Student: The target is the head-to-tail stopper from Actinomycetaceae.

Target sequence: MLKRITTTLMIYRAPQGVDDDGYPLLERPWTQWETVAWPVWTVSPRWEEREHAGGRQTVASGLRISAPIDGPRPEPDDVVMVPGLESGGPYRVSGEVLVWDRNPFLAVTRLRGIVVNLERSRR

Starting binder: SDDEDINIVLFLVLLSAVEGEVDEQTREIIKEASPKVRQRVRELRQQGVEVGKNNKRLHNAFKQALKILSEVEQ

Computed backbone of the complex, before any changes:
């Protein structure tokens, strides 16, 4: 088995519901949320051009994750941390999870995976 | 397993075709691929020529993957 394809990220799972006083549980600090280990294949920086006063520039906007289709994945309110990086988080899901389920070759039956785009969390 | 490794490499090759380049992590994964994975990539390249004549980016992605694998053996 390829060792590099077992990098593990940490999902902090946003809690559902309210506490005894009616306050949403997800308003609690995310550092206290339950965690899920997330094995992934790649962690890549995302780059984009942004306009600002003075012109356009290329900036790092987040991360792109490729991962097994049948494994865990972050949900919209979850927080993701990448261990071992100075800019290892916190991140949140940006947009929809891209599911690659189209097979361009008739001979390949299990060529599947997901792409998760992450953006830096403001909180 | 070799089947899981084949799926991972092929998925990343296809993703690279869509994105138009092969990033560094993907290059390292391809370089660590076993002979079985390399053979399967070659077989799919041959099938891709027959099925995907109009999918030049996919053919180029398999070509890049084979090139990376041969660099490891030098």
């Amino acid at each position: 088995m390829l060792k590099r394809i077992t990098t593990t990220l940490m999902i902090y799972r946003a809690p559902q519901g309210v506490d005894d006083d009616g306050y949403p549980l997800l308003e609690r600090p995310w550092t206290q949320w339950e965690t899920v280990a997330w094995p992934v294949w790649t962690v890549s920086p995302r780059w984009e051009e942004r306009e600002h006063a003075g012109g356009r520039q290329t900036v790092a906007s987040g991360l792109r994750i490729s991962a097994p289709i049948d494994g865990p994945r972050p949900e919209p309110d979850d927080v993701v941390m990448v261990p071992g990086l100075e800019s290892g988080g916190p991140y949140r899901v940006s947009g929809e999870v891209l599911v690659w389920d189209r097979n361009p070759f008739l001979a390949v039956t299990r060529l599947r995976g997901i792409v998760v785009n992450l953006e830096r969390s403001r909180r | 397993s070799d089947d899981e490794d084949i799926n991972i490499v092929l998925f990343l090759v296809l993703l690279s075709a869509v994105e138009g380049e092969v990033d560094e992590q993907t290059r390292e994964i391809i370089k660590e691929a076993s002979p079985k994975v390399r053979q399967r990539v070659r077989e799919l390249r041959q099938q891709g020529v027959e099925v995907g004549k109009n999918n030049k980016r996919l053919h180029n992605a398999f070509k890049q993957a084979l090139k990376i694998l041969s660099e490891v053996e030098q």

Tutor: Every structure and outcome here is computed, with a prediction rather than an experiment deciding how each variant fares.

Student: What happens with binder Leu12 to Arg?

Tutor: Predicted binding is much weaker. In the first helix, Leu12 rests against target Thr42, but with arginine no reliable bound arrangement emerges. A long, charged side chain may fit poorly beside that strand.

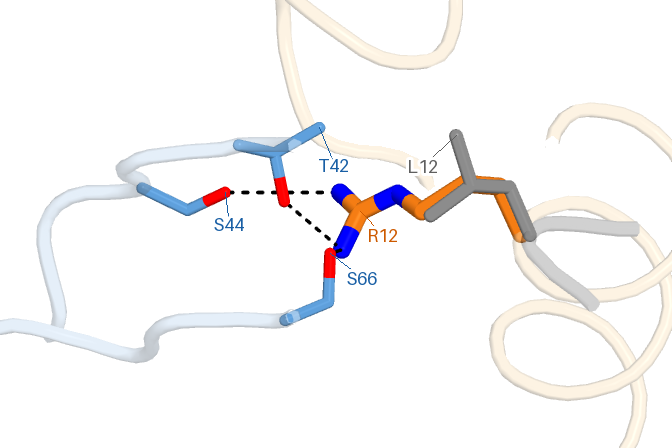
Leu12 to Arg near target Thr42, Ser44 and Ser66, with the old side chain gray, the new one orange and target residues blue. These views use one predicted model apiece and draw its polar contacts as dashes; some don't hold up in repeat predictions, and the text doesn't count them.

Student: And Leu10 to His with Glu19 to Leu?

Tutor: The pair is strongly disfavored by the calculation, and the binder's placement becomes uncertain. Leu10 lies against target Leu111, and Glu19 forms a salt bridge with target Arg64 that leucine cannot make. Either mutation could be responsible.

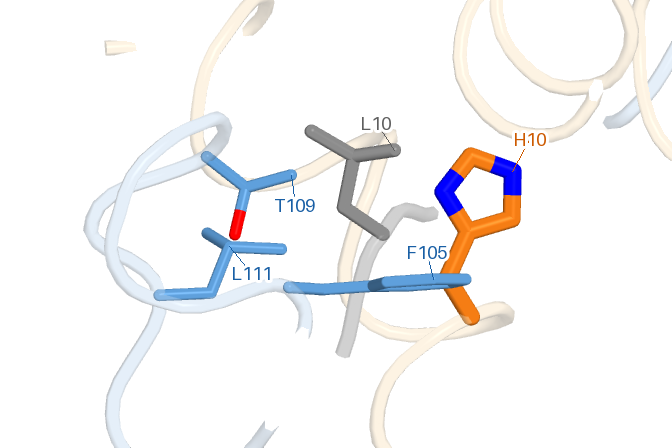
Leu10 to His near target Phe105, Thr109 and Leu111.

Student: What about Leu14 to Ile with Gly52 to Phe?

Tutor: Predicted binding is stronger, making this the best design so far. Ile14 keeps target Trp100 and Leu111 but loses target Phe105, which Phe52 now reaches from the third helix. Binder Leu58 shifts from Phe105 to Trp100. The new aromatic contact may help, though neither mutation is isolated.

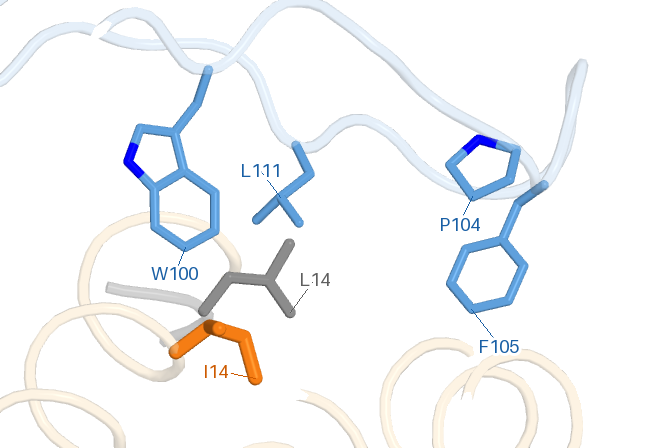
Leu14 to Ile near target Trp100, Phe105 and Leu111.

Student: From there, Phe11 to Arg with Leu15 to Tyr?

Tutor: That is a large predicted loss, with no dependable placement. Phe11 nestles among target Trp41, Trp100 and Leu111 through Ile114, while Leu15 touches target Val115. Burying a charge among those mostly nonpolar residues is probably costly, but tyrosine may contribute.

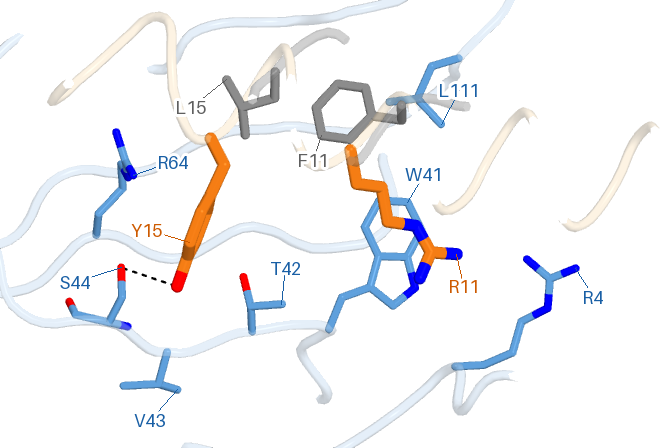
Phe11 to Arg and Leu15 to Tyr, with target Trp41, Arg64 and Leu111.

Student: How does Asp3 to Glu with Ala33 to Val fare?

Tutor: It is predicted to destabilize the complex. Asp3's salt bridge with target Arg110 disappears although the charge is retained, so reach may matter. In a binder loop, Ala33 grazes target Leu2, whereas valine finds no lasting partner.

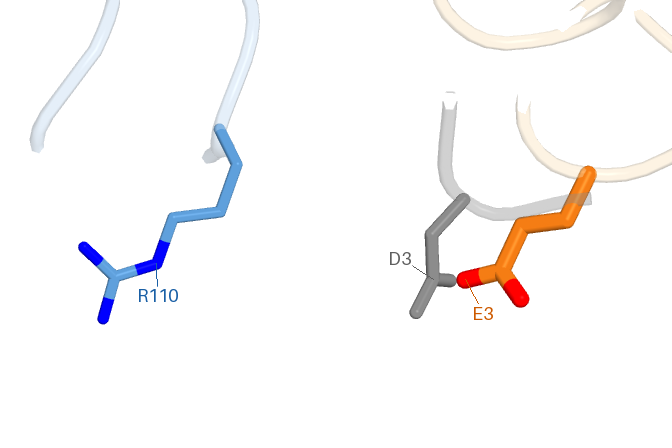
Asp3 to Glu near target Arg110.

Student: And Ile29 to Met?

Tutor: Predicted binding is weaker. In the second helix, methionine turns a glancing contact with target Leu2 into a firmer one, but binder Asn7 loses target Arg110. The contacts offer no clear explanation.

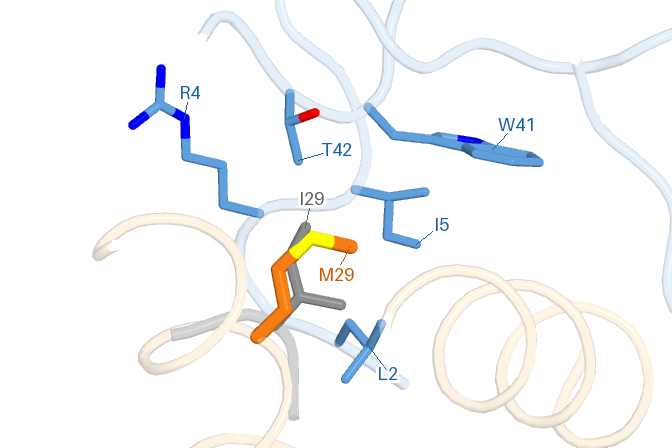
Ile29 to Met near target Leu2, Trp41 and Thr42.

Student: What about Leu10 to Asn with Leu12 to Gln?

Tutor: Predicted binding is essentially unchanged, and the mutations are not kept. Asn10 only brushes target Leu111, while Gln12 trades packing against target Thr42 for a hydrogen bond to target Ser66. These effects may offset each other, and position 12 apparently accepts a neutral polar group.

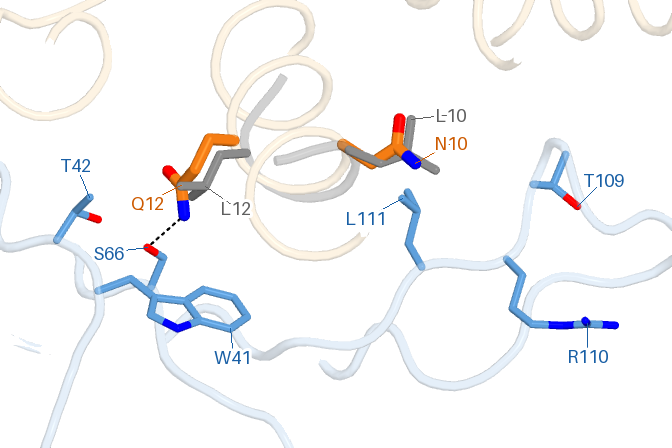
Leu12 to Gln and Leu10 to Asn, with target Thr42, Ser66 and Leu111.

Student: Then Leu10 to Trp with Phe11 to Gln?

Tutor: The calculation strongly disfavors them and cannot place the binder reliably. Glutamine removes the ring lying against target Trp41 and Trp100, and tryptophan may crowd target Leu111. Their shares cannot be separated.

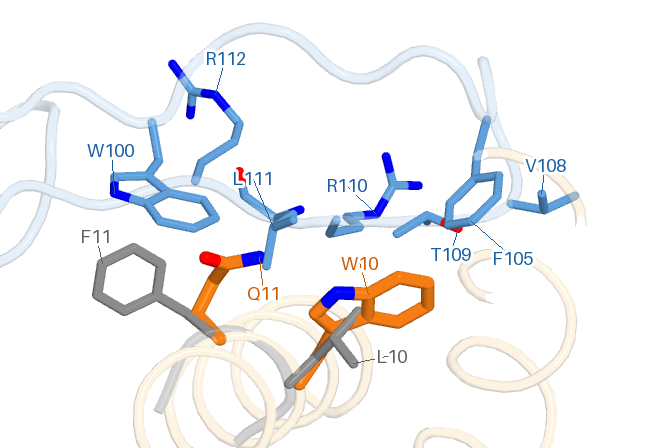
Phe11 to Gln and Leu10 to Trp, overlaid on the earlier pose near target Trp100 and Leu111.

Student: What does Ile8 to Phe do?

Tutor: It is predicted to destabilize the complex greatly, leaving the bound arrangement uncertain. Ile8 fits against target Leu2 and Trp41. Since both side chains are hydrophobic, the ring's size or shape is the likely problem.

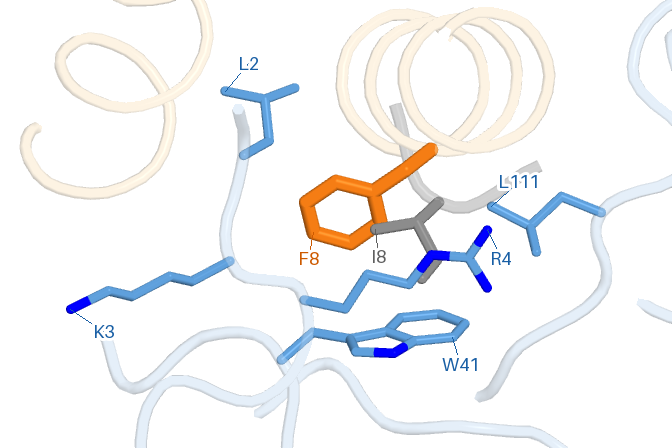
Ile8 to Phe near target Leu2 and Trp41.

Student: And Glu4 to Asp with Leu15 to Tyr?

Tutor: The result is a predicted loss. Neither acid holds a steady target contact. Tyr15 keeps target Val115 and adds target Arg64 and Trp100, so the extra contacts do not explain the decline.

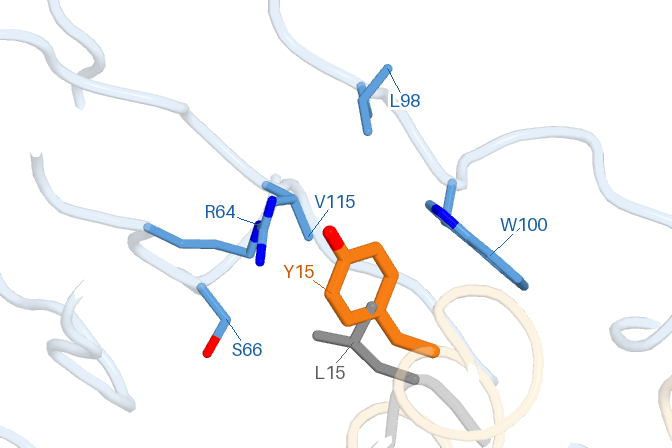
Leu15 to Tyr near target Arg64, Trp100 and Val115.

Student: What about Asp23 to Pro?

Tutor: This is favored by the calculation and joins the best design so far. In the loop after the first helix, a hydrogen bond to target Ser44 gives way to packing against the same residue. Proline restricts the backbone and may hold the loop in a suitable shape.

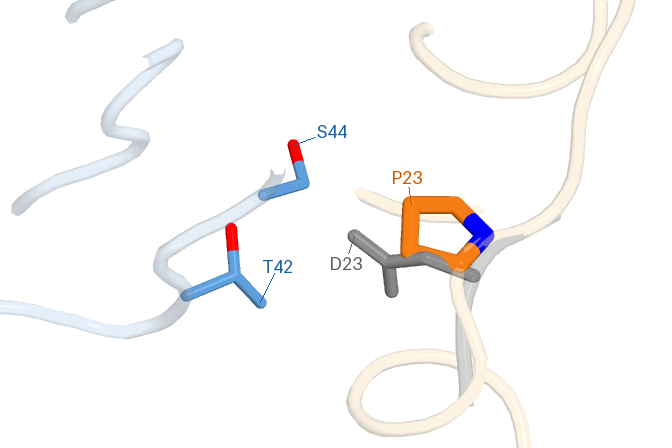
Asp23 to Pro near target Thr42 and Ser44.

Student: On that background, Leu10 to Arg?

Tutor: Predicted binding weakens. Arginine leaves target Leu111 to lie along target Arg110 and hydrogen-bond to its backbone. Binder Phe11, Ile14 and Val51 lose target Ile114, Trp100 and Phe105, respectively, suggesting that the new bond comes at the expense of hydrophobic packing.

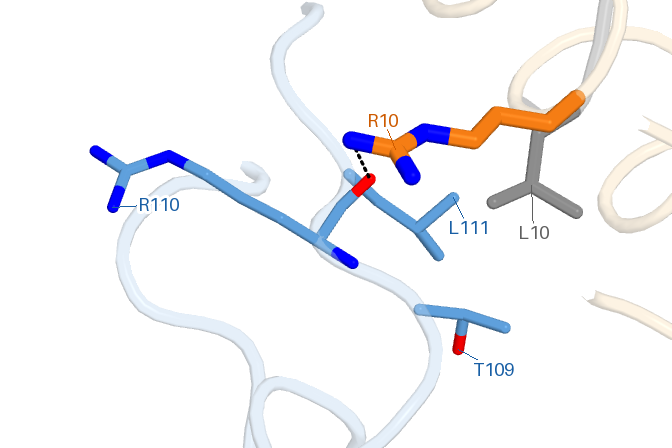
Leu10 to Arg near target Arg110 and Leu111.

Student: How about Gly48 to Tyr?

Tutor: The calculation disfavors it. Glycine in the third helix has no steady partner, while tyrosine hydrogen-bonds to target Asn103 and meets target Phe105 and Leu106. Those additions leave the loss unexplained.

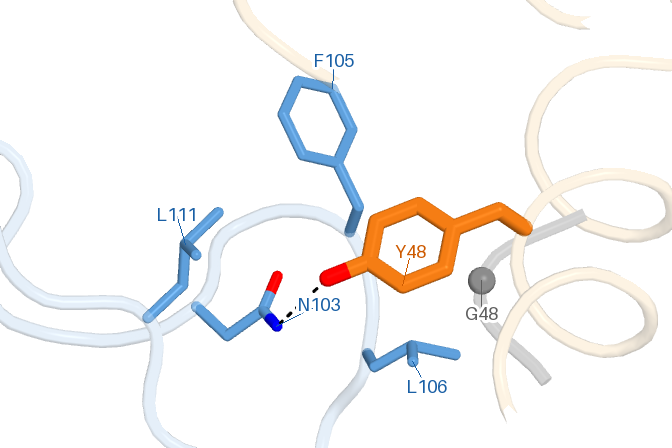
Gly48 to Tyr near target Asn103, Phe105 and Leu106.

Student: And Leu10 to Met with Leu44 to Tyr?

Tutor: Together they give a predicted loss. Tyr44, in the third helix, sits more firmly against target Val108 than leucine does, but Met10 only skims target Leu111, and binder Val51 loses target Phe105. Looser packing on that target loop may outweigh the added contact.

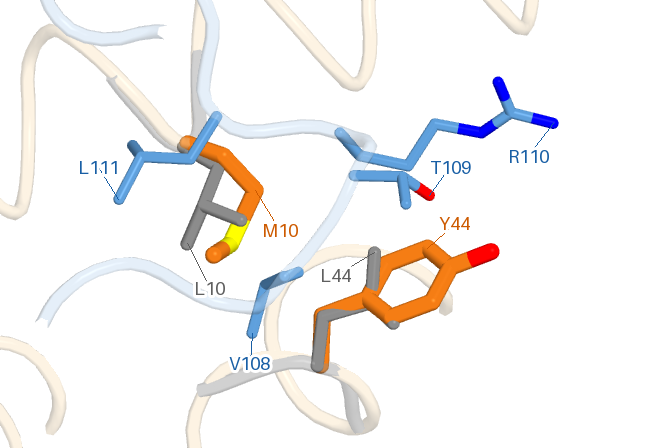
Leu10 to Met and Leu44 to Tyr near target Val108 and Leu111.

Student: What happens with Glu4 to Leu?

Tutor: Predicted binding is far weaker, and no convincing complex emerges. Glu4 only brushes target Met1, which hardly explains so large an effect. An acidic residue may suit this exposed start of the helix.

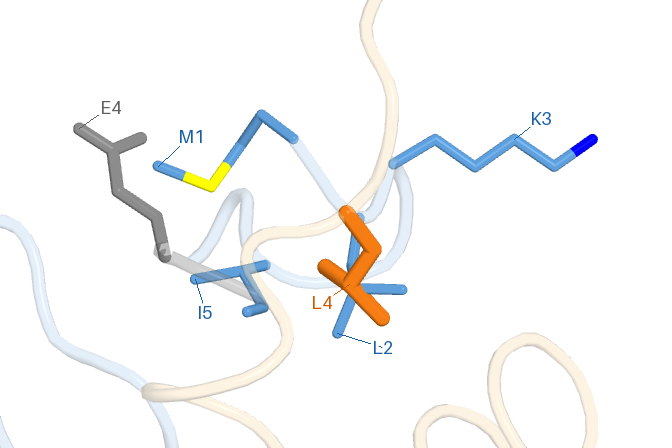
Glu4 to Leu, overlaid on the earlier pose near target Met1 and Lys3.

Student: And Glu21 to Trp with Gln25 to Leu?

Tutor: These are predicted to destabilize the complex severely, with no trustworthy placement. Loop residue Glu21 has no steady partner, but Gln25 hydrogen-bonds to target Thr7 and the backbone of target Trp41 and Val43. Leucine cannot make those bonds, a plausible cause, although tryptophan may also matter.

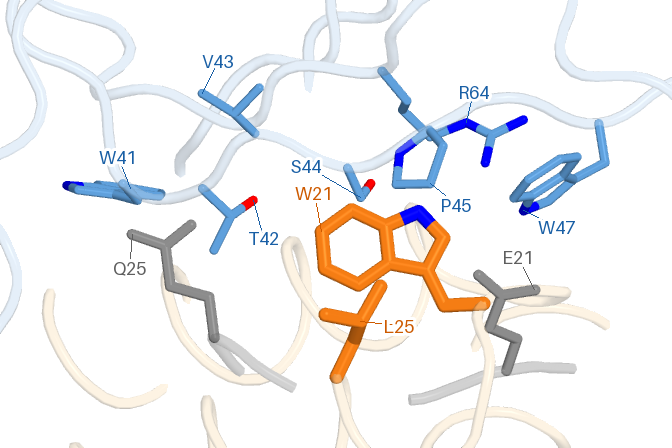
Gln25 to Leu and Glu21 to Trp, overlaid on the earlier pose near target Trp41, Thr42 and Val43.

Student: What about Leu15 to Arg with Val18 to Ile?

Tutor: The pair brings a predicted gain, and both enter the best design so far. Arg15 keeps target Val115 and adds target Trp100, which Ile18 covers more fully than valine. Binder Leu12 also gains target Trp41. Arginine can lie well against aromatic rings, but the credit could belong to either mutation.

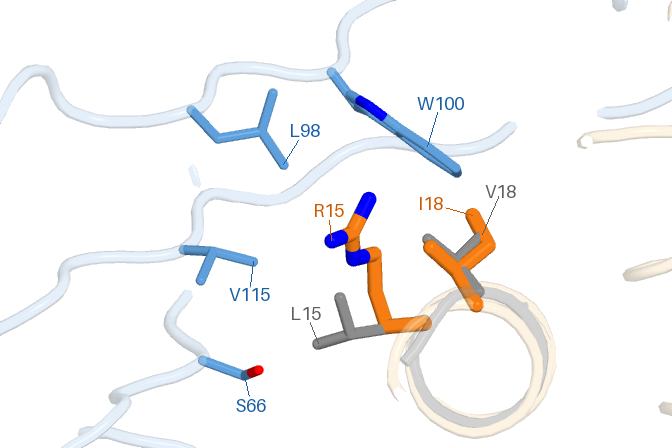
Leu15 to Arg and Val18 to Ile near target Trp100 and Val115.

Student: From there, Ile29 to Met with Ala61 to Val?

Tutor: They are disfavored by the calculation. Met29 presses more closely on target Leu2 and Trp41, while position 61, in the fourth helix, stays clear of the target. Binder Glu32 loses Leu2 and its hydrogen bonds to the backbone of target Lys3 and Arg4. Methionine may disturb that end of the target, consistent with its earlier loss alone.

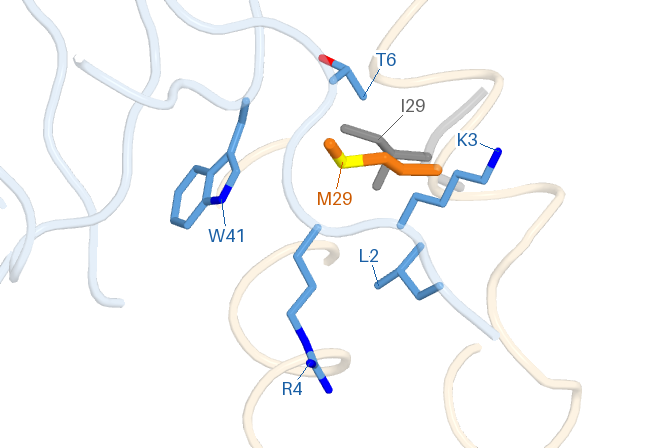
Ile29 to Met near target Leu2, Arg4 and Trp41.

Student: And Phe11 to Glu with Leu44 to Met?

Tutor: The predicted loss is large, and the binder has no reliable position. Leu44 touches target Thr109, and methionine is a mild replacement. Putting an acid where Phe11 meets target Trp41, Trp100 and Ile114 is the likelier cause, though it is not isolated.

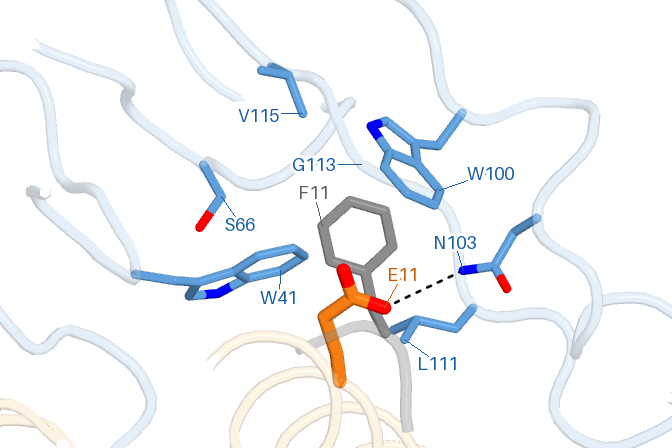
Phe11 to Glu near target Trp41, Trp100 and Val115.

Student: Which design is best overall?

Tutor: The one carrying Leu14 to Ile, Leu15 to Arg, Val18 to Ile, Asp23 to Pro and Gly52 to Phe. Its predicted binding is much stronger than the starting binder's, with a confidently modelled interface.

Final binder: SDDEDINIVLFLVIRSAIEGEVPEQTREIIKEASPKVRQRVRELRQQGVEVFKNNKRLHNAFKQALKILSEVEQ

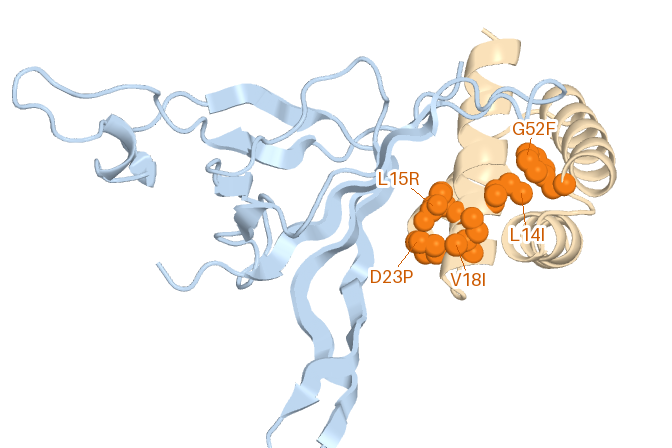
The final complex, with the target pale blue, the binder pale orange and side chains that differ from the start as orange spheres.

Student: What does this target want from a binder?

Tutor: The predictions favor a hydrophobic first helix centered on Phe11, between target Trp41 and Trp100. Every variant replacing it does badly, though each carries another mutation. Around it, they favor Ile8 against target Leu2 and Trp41, Leu10 against target Leu111, and Ile14, Arg15 and Ile18 over Trp100. Phe52 extends the interface to target Phe105 and Leu106.

At the edges, the favored design has Pro23 against target Ser44, Gln25 and Glu32 hydrogen-bonding to the target backbone, and Glu19 paired with target Arg64.

The predictions argue against phenylalanine at binder position 8, arginine at 10 or 12, charged or polar residues at 11, leucine at 4, methionine at 29 and tyrosine at 48. They appear to reward a close fit, since added contacts often accompany weaker predicted binding.